The target is a metalloregulator ArsR/SmtB family transcription factor from Pelagibacterium.

Target sequence: MTEIGVIGANSVVSTQDRNSVIFTAISDPHRRAIVERLARNGPMTVGELSTPFAISAPAISRHLKVLEAAGVVRRTVDRQWRVCQLELAGLRQVRSWLETVLTAND

Starting nanobody, numbered sequentially along the chain: EVQLVESGGGLVQAGGSLRLFCAASGFTFDIIGMAWLRQAPGKRREWVALIRRSGKTWYADSVKDRFTISRDNAKNTVSLQMNSLKPEDTAIYFCARRDSGEYSLWGQGTQVTVSS

Structure prediction before any mutation:
């Protein structure tokens, strides 16, 4: 039997909801690769992210939409270029949750 | 010889300013993007500021409005003006050539130390 593991009503539910959005967005290996490249290299255009050695080109735009909808990536327009950057707040929230779980065994 | 050489690092008090310089040689400078990155002790190297060949710039959130990257294509230099320095800005600062969103050439780095 799988129970929804909610301890404490209001704060835990809100945190888990946001964590689920972030986890879903980064569950895909291609989306994790995009996040890793942006973390290492800083802002990149869609064209730069579509190189043959980084991510499959046909799926790049769809993956970026998923990441943007989850608040993991933001896009800005600079003339004709779409530039993608990491948005770190959600990732830091997931890190904080993981740290809570890991330190509960200390 | 293809190389990047950073200079201008040093010790500065919190709230102070410092300007870093990077001299590039051995490649066609005006068609390439350039960046500054930094690595604090025990931390991963992180990007700080980017400048594309067009002159368009981007900054990490932690330095936005305090740091300014610029380039001089006639002198093959890129610089980083750092204002309102904080102790957390203490790091080795690296100049890097950026091609297609990747870093393809690094300098040796210059130390910046911000005392409180």
């Amino acid at each position: 039997m799988t129970e929804i593991g909610v301890i404490g009503a209001n704060s835990v539910v809100s945190t888990q909801d946001r964590n689920s959005v972030i986890f879903t967005a980064i569950s895909d290996p291609h989306r994790r690769a995009i996040v890793e490249r942006l973390a290492r290299n800083g802002p990149m255009t869609v064209g730069e992210l579509s190189t043959p050695f980084a991510i499959s080109a046909p799926a790049i735009s769809r993956h970026l939409k998923v990441l943007e909808a989850a608040g993991v990536v933001r896009r800005t327009v600079d003339r004709q270029w779409r530039v993608c950057q990491l948005e770190l707040a959600g990732l830091r929230q997931v890190r904080s949750w993981l740290e809570t779980v890991l330190t509960a065994n200390d | 010889e293809v190389q990047l050489v950073e200079s201008g690092g040093g010790l500065v008090q919190a709230g102070g300013s410092l300007r870093l310089f990077c001299a590039a040689s051995g490649f066609t400078f005006d068609i390439i993007g350039m960046a500054w990155l930094r690595q604090a002790p025990g931390k991963r190297r992180e990007w700080v500021a980017l400048i594309r060949r067009s002159g368009k710039t981007w900054y990490a959130d932690s330095v936005k409005d305090r740091f300014t990257i610029s380039r001089d294509n006639a002198k093959n230099t890129v610089s980083l003006q750092m204002n309102s320095l904080k102790p957390e800005d203490t790091a080795i600062y690296f100049c890097a050539r950026r091609d297609s969103g990747e870093y393809s050439l690094w300098g040796q780095g210059t130390q910046v130390t911000v005392s409180s």

All structures are computed rather than measured, and each mutation's effect is inferred from the predicted interface.

## Candidate 1

K56S+W58D+S104D is predicted to diminish binding sharply. In the starting nanobody's CDR2, Lys56 rests against target Asp78 and Trp58 covers target Pro43 and Val83, while Ser104 in CDR3 makes no lasting contact. The mutant cannot be placed reliably. Putting a carboxylate on a nonpolar patch is a plausible cause, though the mutations are not separated.

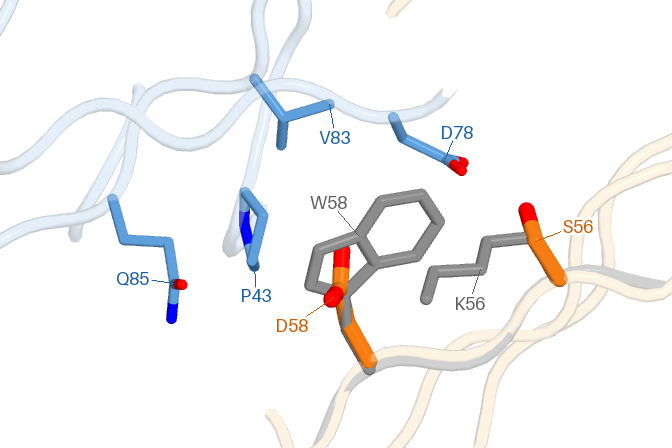
W58D and K56S overlaid on the earlier pose near target Pro43, Asp78, Val83 and Gln85, with old side chains gray, new ones orange and target residues blue. Throughout, dashed lines are the polar contacts of just the one model drawn; the description keeps to bonds found in a majority of the models.

## Candidate 2

With W58L alone, predicted affinity decreases steeply, and the binding mode again becomes uncertain. Leucine is hydrophobic but lacks the broad, flat ring that Trp58 lays over target Pro43 and Val83. This patch probably needs size and shape as well as nonpolar character.

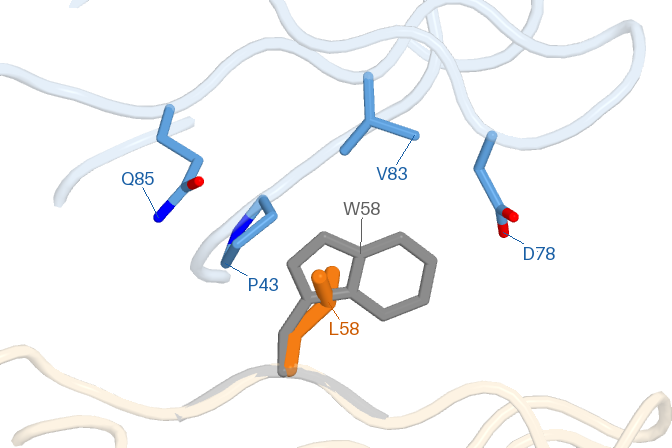
W58L overlaid on the earlier pose, with target Pro43, Asp78, Val83 and Gln85.

## Candidate 3

R98L is predicted to boost binding and gives a new working design. In CDR3, Arg98 hydrogen-bonds to the backbone of target Asn41 and Pro43; leucine instead makes nonpolar contact with target Met44.

CDR2 also gains contacts: Arg52 bonds to the target's Pro43 backbone, and Ser54 bonds to target Asp78 and leans on target Arg79. These gains seem to outweigh the loss of binder Asp61's salt bridge to target Arg74 and binder Glu102's hydrogen bond to target Asn41.

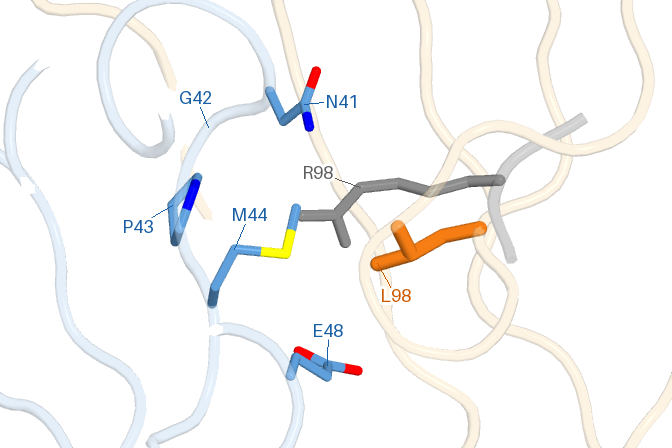
R98L beside target Asn41, Gly42, Pro43, Met44 and Glu48.

## Candidate 4

Predicted affinity increases with G33V+L98R+E102R, which becomes the working design. The restored Arg98 recovers its backbone hydrogen bonds and now also forms a salt bridge with target Glu48. Binder Arg52 leaves that glutamate and the target's Pro43 backbone to pair with target Asp78 and lie against target Val83.

Each of these acidic residues thus has an arginine partner. Val33 and Arg102 make no consistent contact, so any help from them is probably indirect.

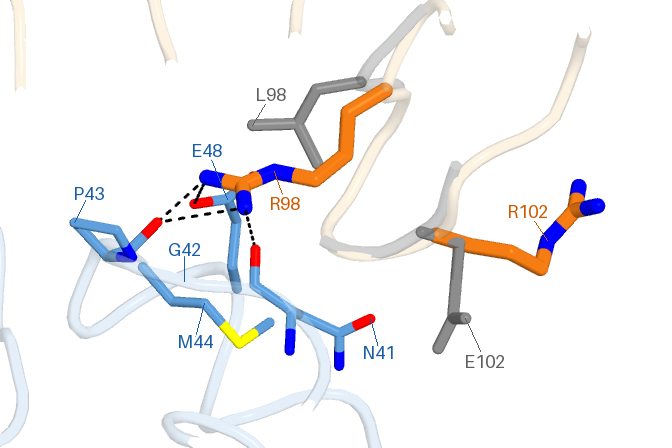
L98R and E102R, with target Asn41, Gly42, Pro43, Met44 and Glu48.

## Candidate 5

R52K+R98W+G101S brings a large decrease in predicted affinity and leaves the pose unresolved. The binder arginines that pair with target Asp78 and Glu48 are both replaced: lysine offers fewer hydrogen-bonding directions, and tryptophan has no charge. Binder Gly101 only grazes the target, so the arginines are the likelier explanation.

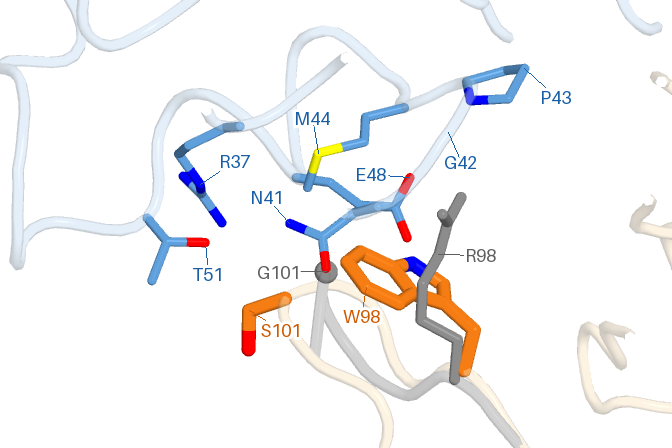
R98W and G101S overlaid on the earlier pose, near target Arg37, Asn41, Pro43, Met44 and Glu48.

## Candidate 6

F29V+I32V+S104D is predicted to boost binding, and all three mutations carry forward in the working design. None of these positions, two in CDR1 and one in CDR3, holds a contact before or after. Binder Arg52 does regain target Glu48 while keeping target Asp78. A subtle adjustment of the loops may be responsible, but the contacts do not show which mutation matters.

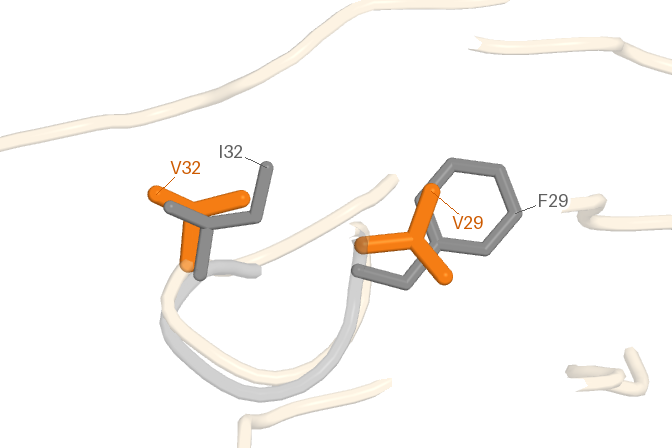
F29V and I32V, with no target residue close enough to draw.

## Candidate 7

For S54N+R98A+G101V, predicted affinity decreases greatly and no dependable complex emerges. In the working design, Ser54 bonds to target Asp78, and Gly101's backbone bonds to target Arg37. Asparagine and valine may crowd these spots, while alanine cannot supply Arg98's hydrogen bonds or salt bridge. Any of the three could be responsible.

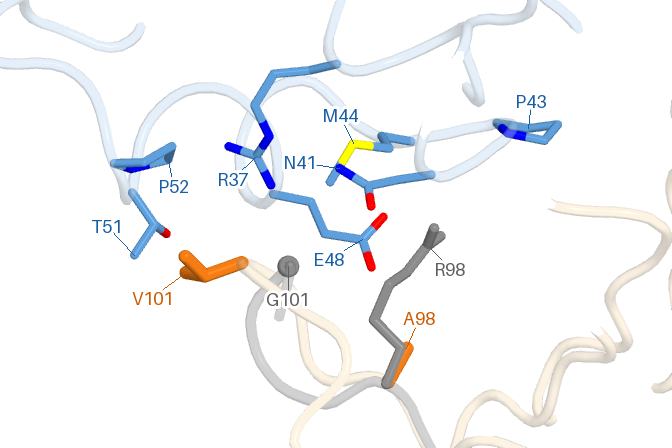
G101V and R98A overlaid on the earlier pose, near target Arg37, Asn41, Pro43, Glu48 and Thr51.

## Candidate 8

Y59R+R98S+Y103N is predicted to diminish binding severely, with no trustworthy placement. Binder Tyr103 lies against target Asn41 and bonds to its backbone, as Arg98 does, so shortening both likely loosens the hold on this loop. Binder Tyr59 bonds to target Gln85 through its own backbone, making that side chain's role harder to judge.

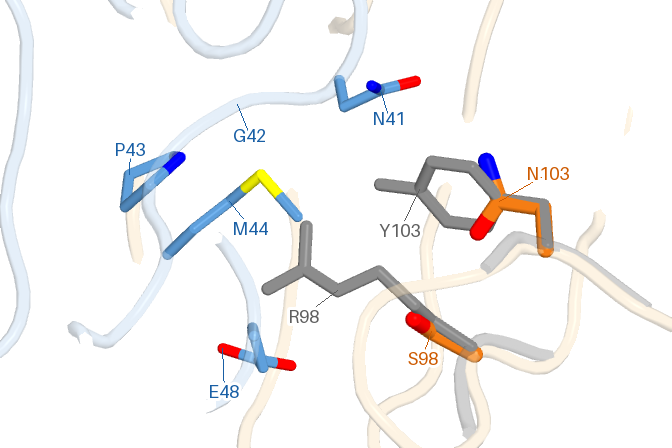
R98S and Y103N overlaid on the earlier pose, with target Asn41, Gly42, Pro43, Met44 and Glu48.

## Candidate 9

A large decrease in predicted affinity follows W58F+Y59G+R98I, and the binder's position is uncertain. Phenylalanine offers less surface than Trp58, which now spans target Pro43, Asp78 and Val83. Glycine may loosen the strand that bonds to target Gln85. Isoleucine removes Arg98's polar contacts, although leucine's earlier gain argues against blaming a nonpolar residue there alone.

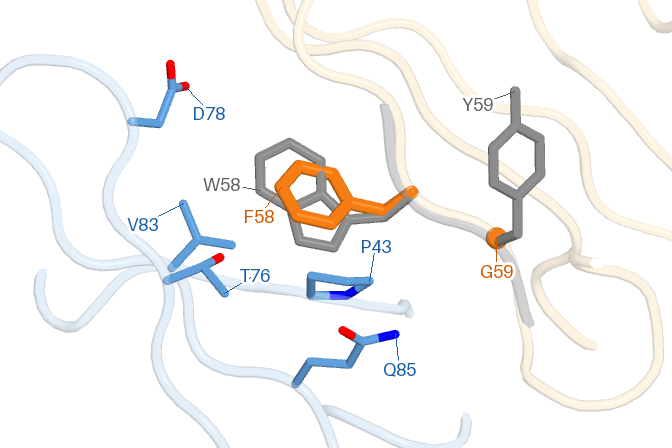
W58F and Y59G overlaid on the earlier pose, with target Pro43, Thr76, Asp78, Val83 and Gln85.

## Candidate 10

L50F+Y59F+R98K is predicted to diminish binding greatly, leaving no credible pose. Binder Leu50 fits against target Gly42 and Pro43, where a larger ring may not find room. Phenylalanine at 59 could in principle keep the backbone bond to target Gln85, and lysine at 98 preserves charge but not arginine's geometry. Their effects cannot be separated.

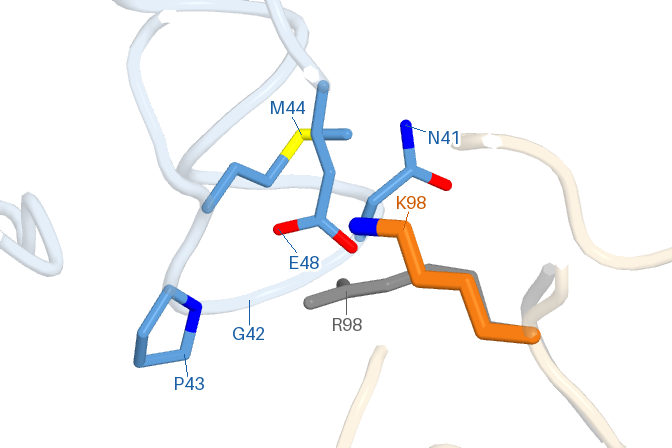
R98K overlaid on the earlier pose, beside target Asn41, Gly42, Pro43, Met44 and Glu48.

## Candidate 11

Predicted affinity decreases markedly with R52G+S54R+G101S. Glycine forfeits Arg52's salt bridges to target Glu48 and Asp78. Arg54 reaches target Trp81, but gives up serine's hydrogen bond and brings positive charge near target Arg79. Binder Leu50 also loses target Pro43, and binder Asp61 nears the like-charged target Glu87. Ser101 keeps the backbone bond to target Arg37 and touches target Glu48, so the damage probably comes from CDR2.

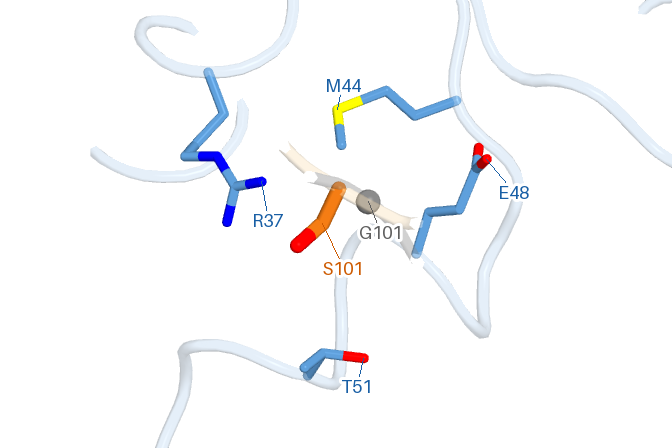
G101S with target Arg37, Met44, Glu48 and Thr51.

## Candidate 12

S54I by itself is predicted to diminish binding substantially. Isoleucine touches target Asp78 and Arg79 but cannot reproduce serine's hydrogen bond to the aspartate. Even relief of a like-charge approach between binder Lys64 and target Arg74 does not compensate. This charged spot appears to prefer a small hydroxyl to nonpolar bulk.

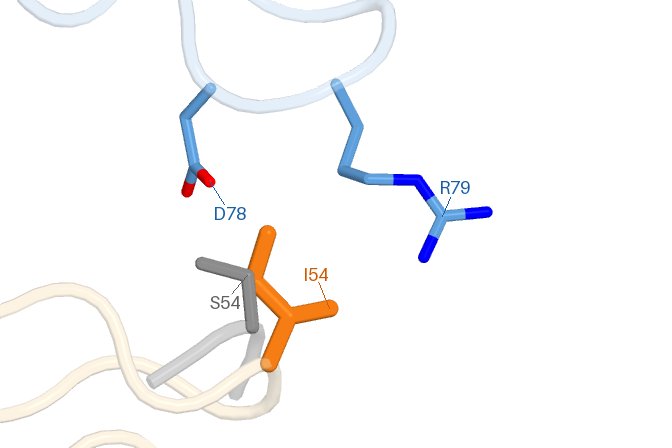
S54I beside target Asp78 and Arg79.

## Candidate 13

With S54P+Y59E+Y103T, predicted affinity decreases sharply and the binder shifts. The three positions lose their respective hydrogen bonds to target Asp78, Gln85 and Asn41, and binder Arg52 loses both salt bridges. Binder Val33, Leu50 and Arg52 settle against target Trp81 instead, apparently a poor substitute for the polar network.

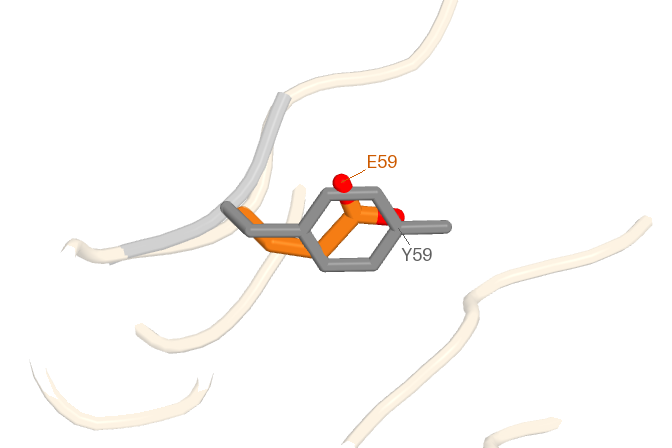
Y59E, with the old binder overlaid on the new pose and no target residue close enough to draw.

## Candidate 14

R52N+W58Y+R98H is predicted to diminish binding heavily, and the modelled arrangement is unreliable. Asparagine and mostly neutral histidine are ill-suited to replace the salt bridges to target Asp78 and Glu48. Tyrosine offers a smaller ring to target Pro43 and Val83. With three central contacts altered together, none can be singled out.

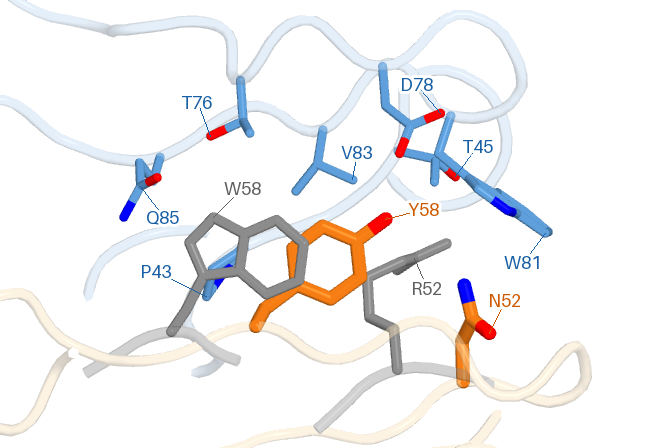
W58Y and R52N, with target residues including Pro43, Thr45, Asp78, Trp81 and Val83.

## Candidate 15

V33L leaves predicted affinity essentially unchanged, and the working design keeps valine. Either side chain at this CDR1 position only brushes target Glu48, which may explain why the extra carbon makes little difference.

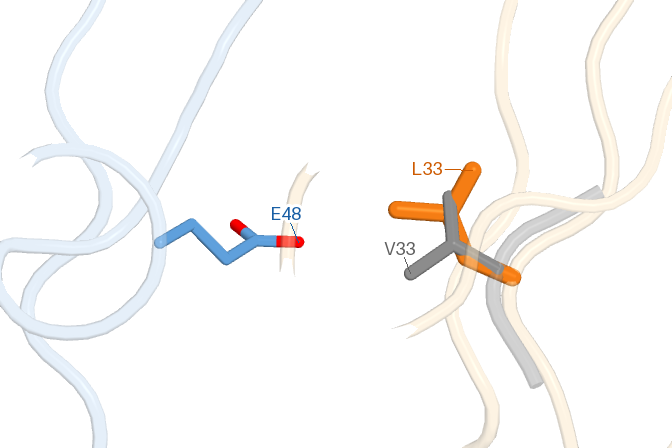
V33L near target Glu48.

## Candidate 16

Predicted affinity decreases considerably with R53E+R98K+S100N. Lys98 still bonds to the backbone of target Asn41 and Pro43, but the salt bridge to target Glu48 is gone. Binder position 100 stays marginal, and position 53 has no lasting contact either way. The lost bridge may matter, as may reversing the charge at 53 on a loop that faces acidic residues.

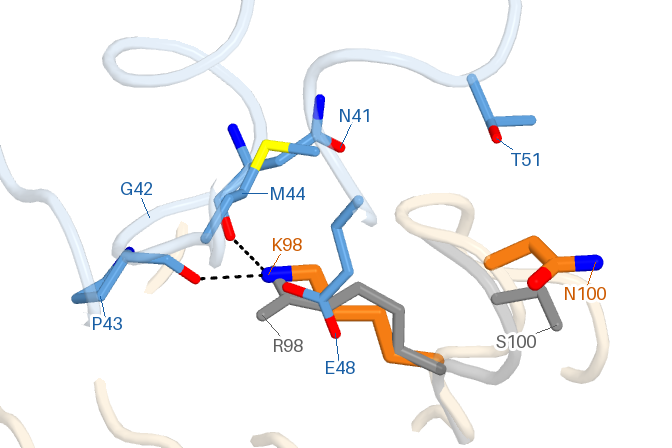
R98K and S100N, with target Asn41, Gly42, Pro43, Met44, Glu48 and Thr51.

## Candidate 17

R53E+K56T+Y103S is predicted to diminish binding strongly, with no well-defined pose. Threonine is probably too short to keep Lys56's hydrogen bond to the backbone of target Val77, and serine lacks the ring that Tyr103 sets against target Asn41. The charge reversal at binder position 53 may contribute too.

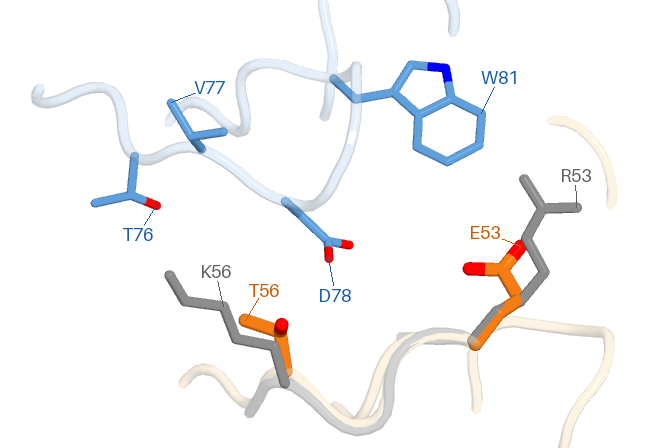
K56T and R53E overlaid on the earlier pose, near target Thr76, Val77, Asp78 and Trp81.

## The final design

Candidate 6 is the best overall, carrying F29V+I32V+G33V+E102R+S104D relative to the start. Its predicted affinity is far higher than the starting nanobody's, with moderate confidence in the modelled interface.

Final sequence: EVQLVESGGGLVQAGGSLRLFCAASGFTVDIVVMAWLRQAPGKRREWVALIRRSGKTWYADSVKDRFTISRDNAKNTVSLQMNSLKPEDTAIYFCARRDSGRYDLWGQGTQVTVSS

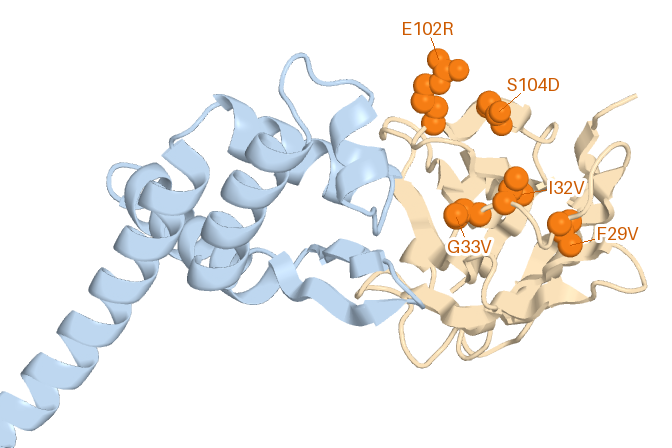
The final complex, with the target pale blue, the binder pale orange and side chains that differ from the start as orange spheres.

## What the target wants

The predictions favor nonpolar cover for the target's Asn41–Pro43 loop and nearby Val83, supplied by binder Trp47, Leu50 and Trp58. Position 58 appears to need a broad ring, since leucine alone is enough to unsettle the pose. Binder Tyr103 adds a ring and a hydrogen bond at target Asn41.

Around this patch, they favor arginines at binder positions 52 and 98 for target Glu48 and Asp78, with Arg98 also bonding to the loop's backbone. Leucine at 98 helps in the starting background, so arginine is not the only option. Position 54 favors a small hydroxyl for target Asp78. Binder Lys56, Tyr59 and Gly101 add hydrogen bonds involving backbone, and binder Asp61 pairs with target Arg92, though none is tested alone.

The models argue against shrinking Trp58, putting bulk or positive charge at 54, or replacing several contact residues at once. All the retained mutations lie outside the steady contacts, so the periphery looks the safer place to explore. The like-charge approaches of binder Arg44 to target Arg40 and binder Lys64 to target Arg74 remain to be tested directly.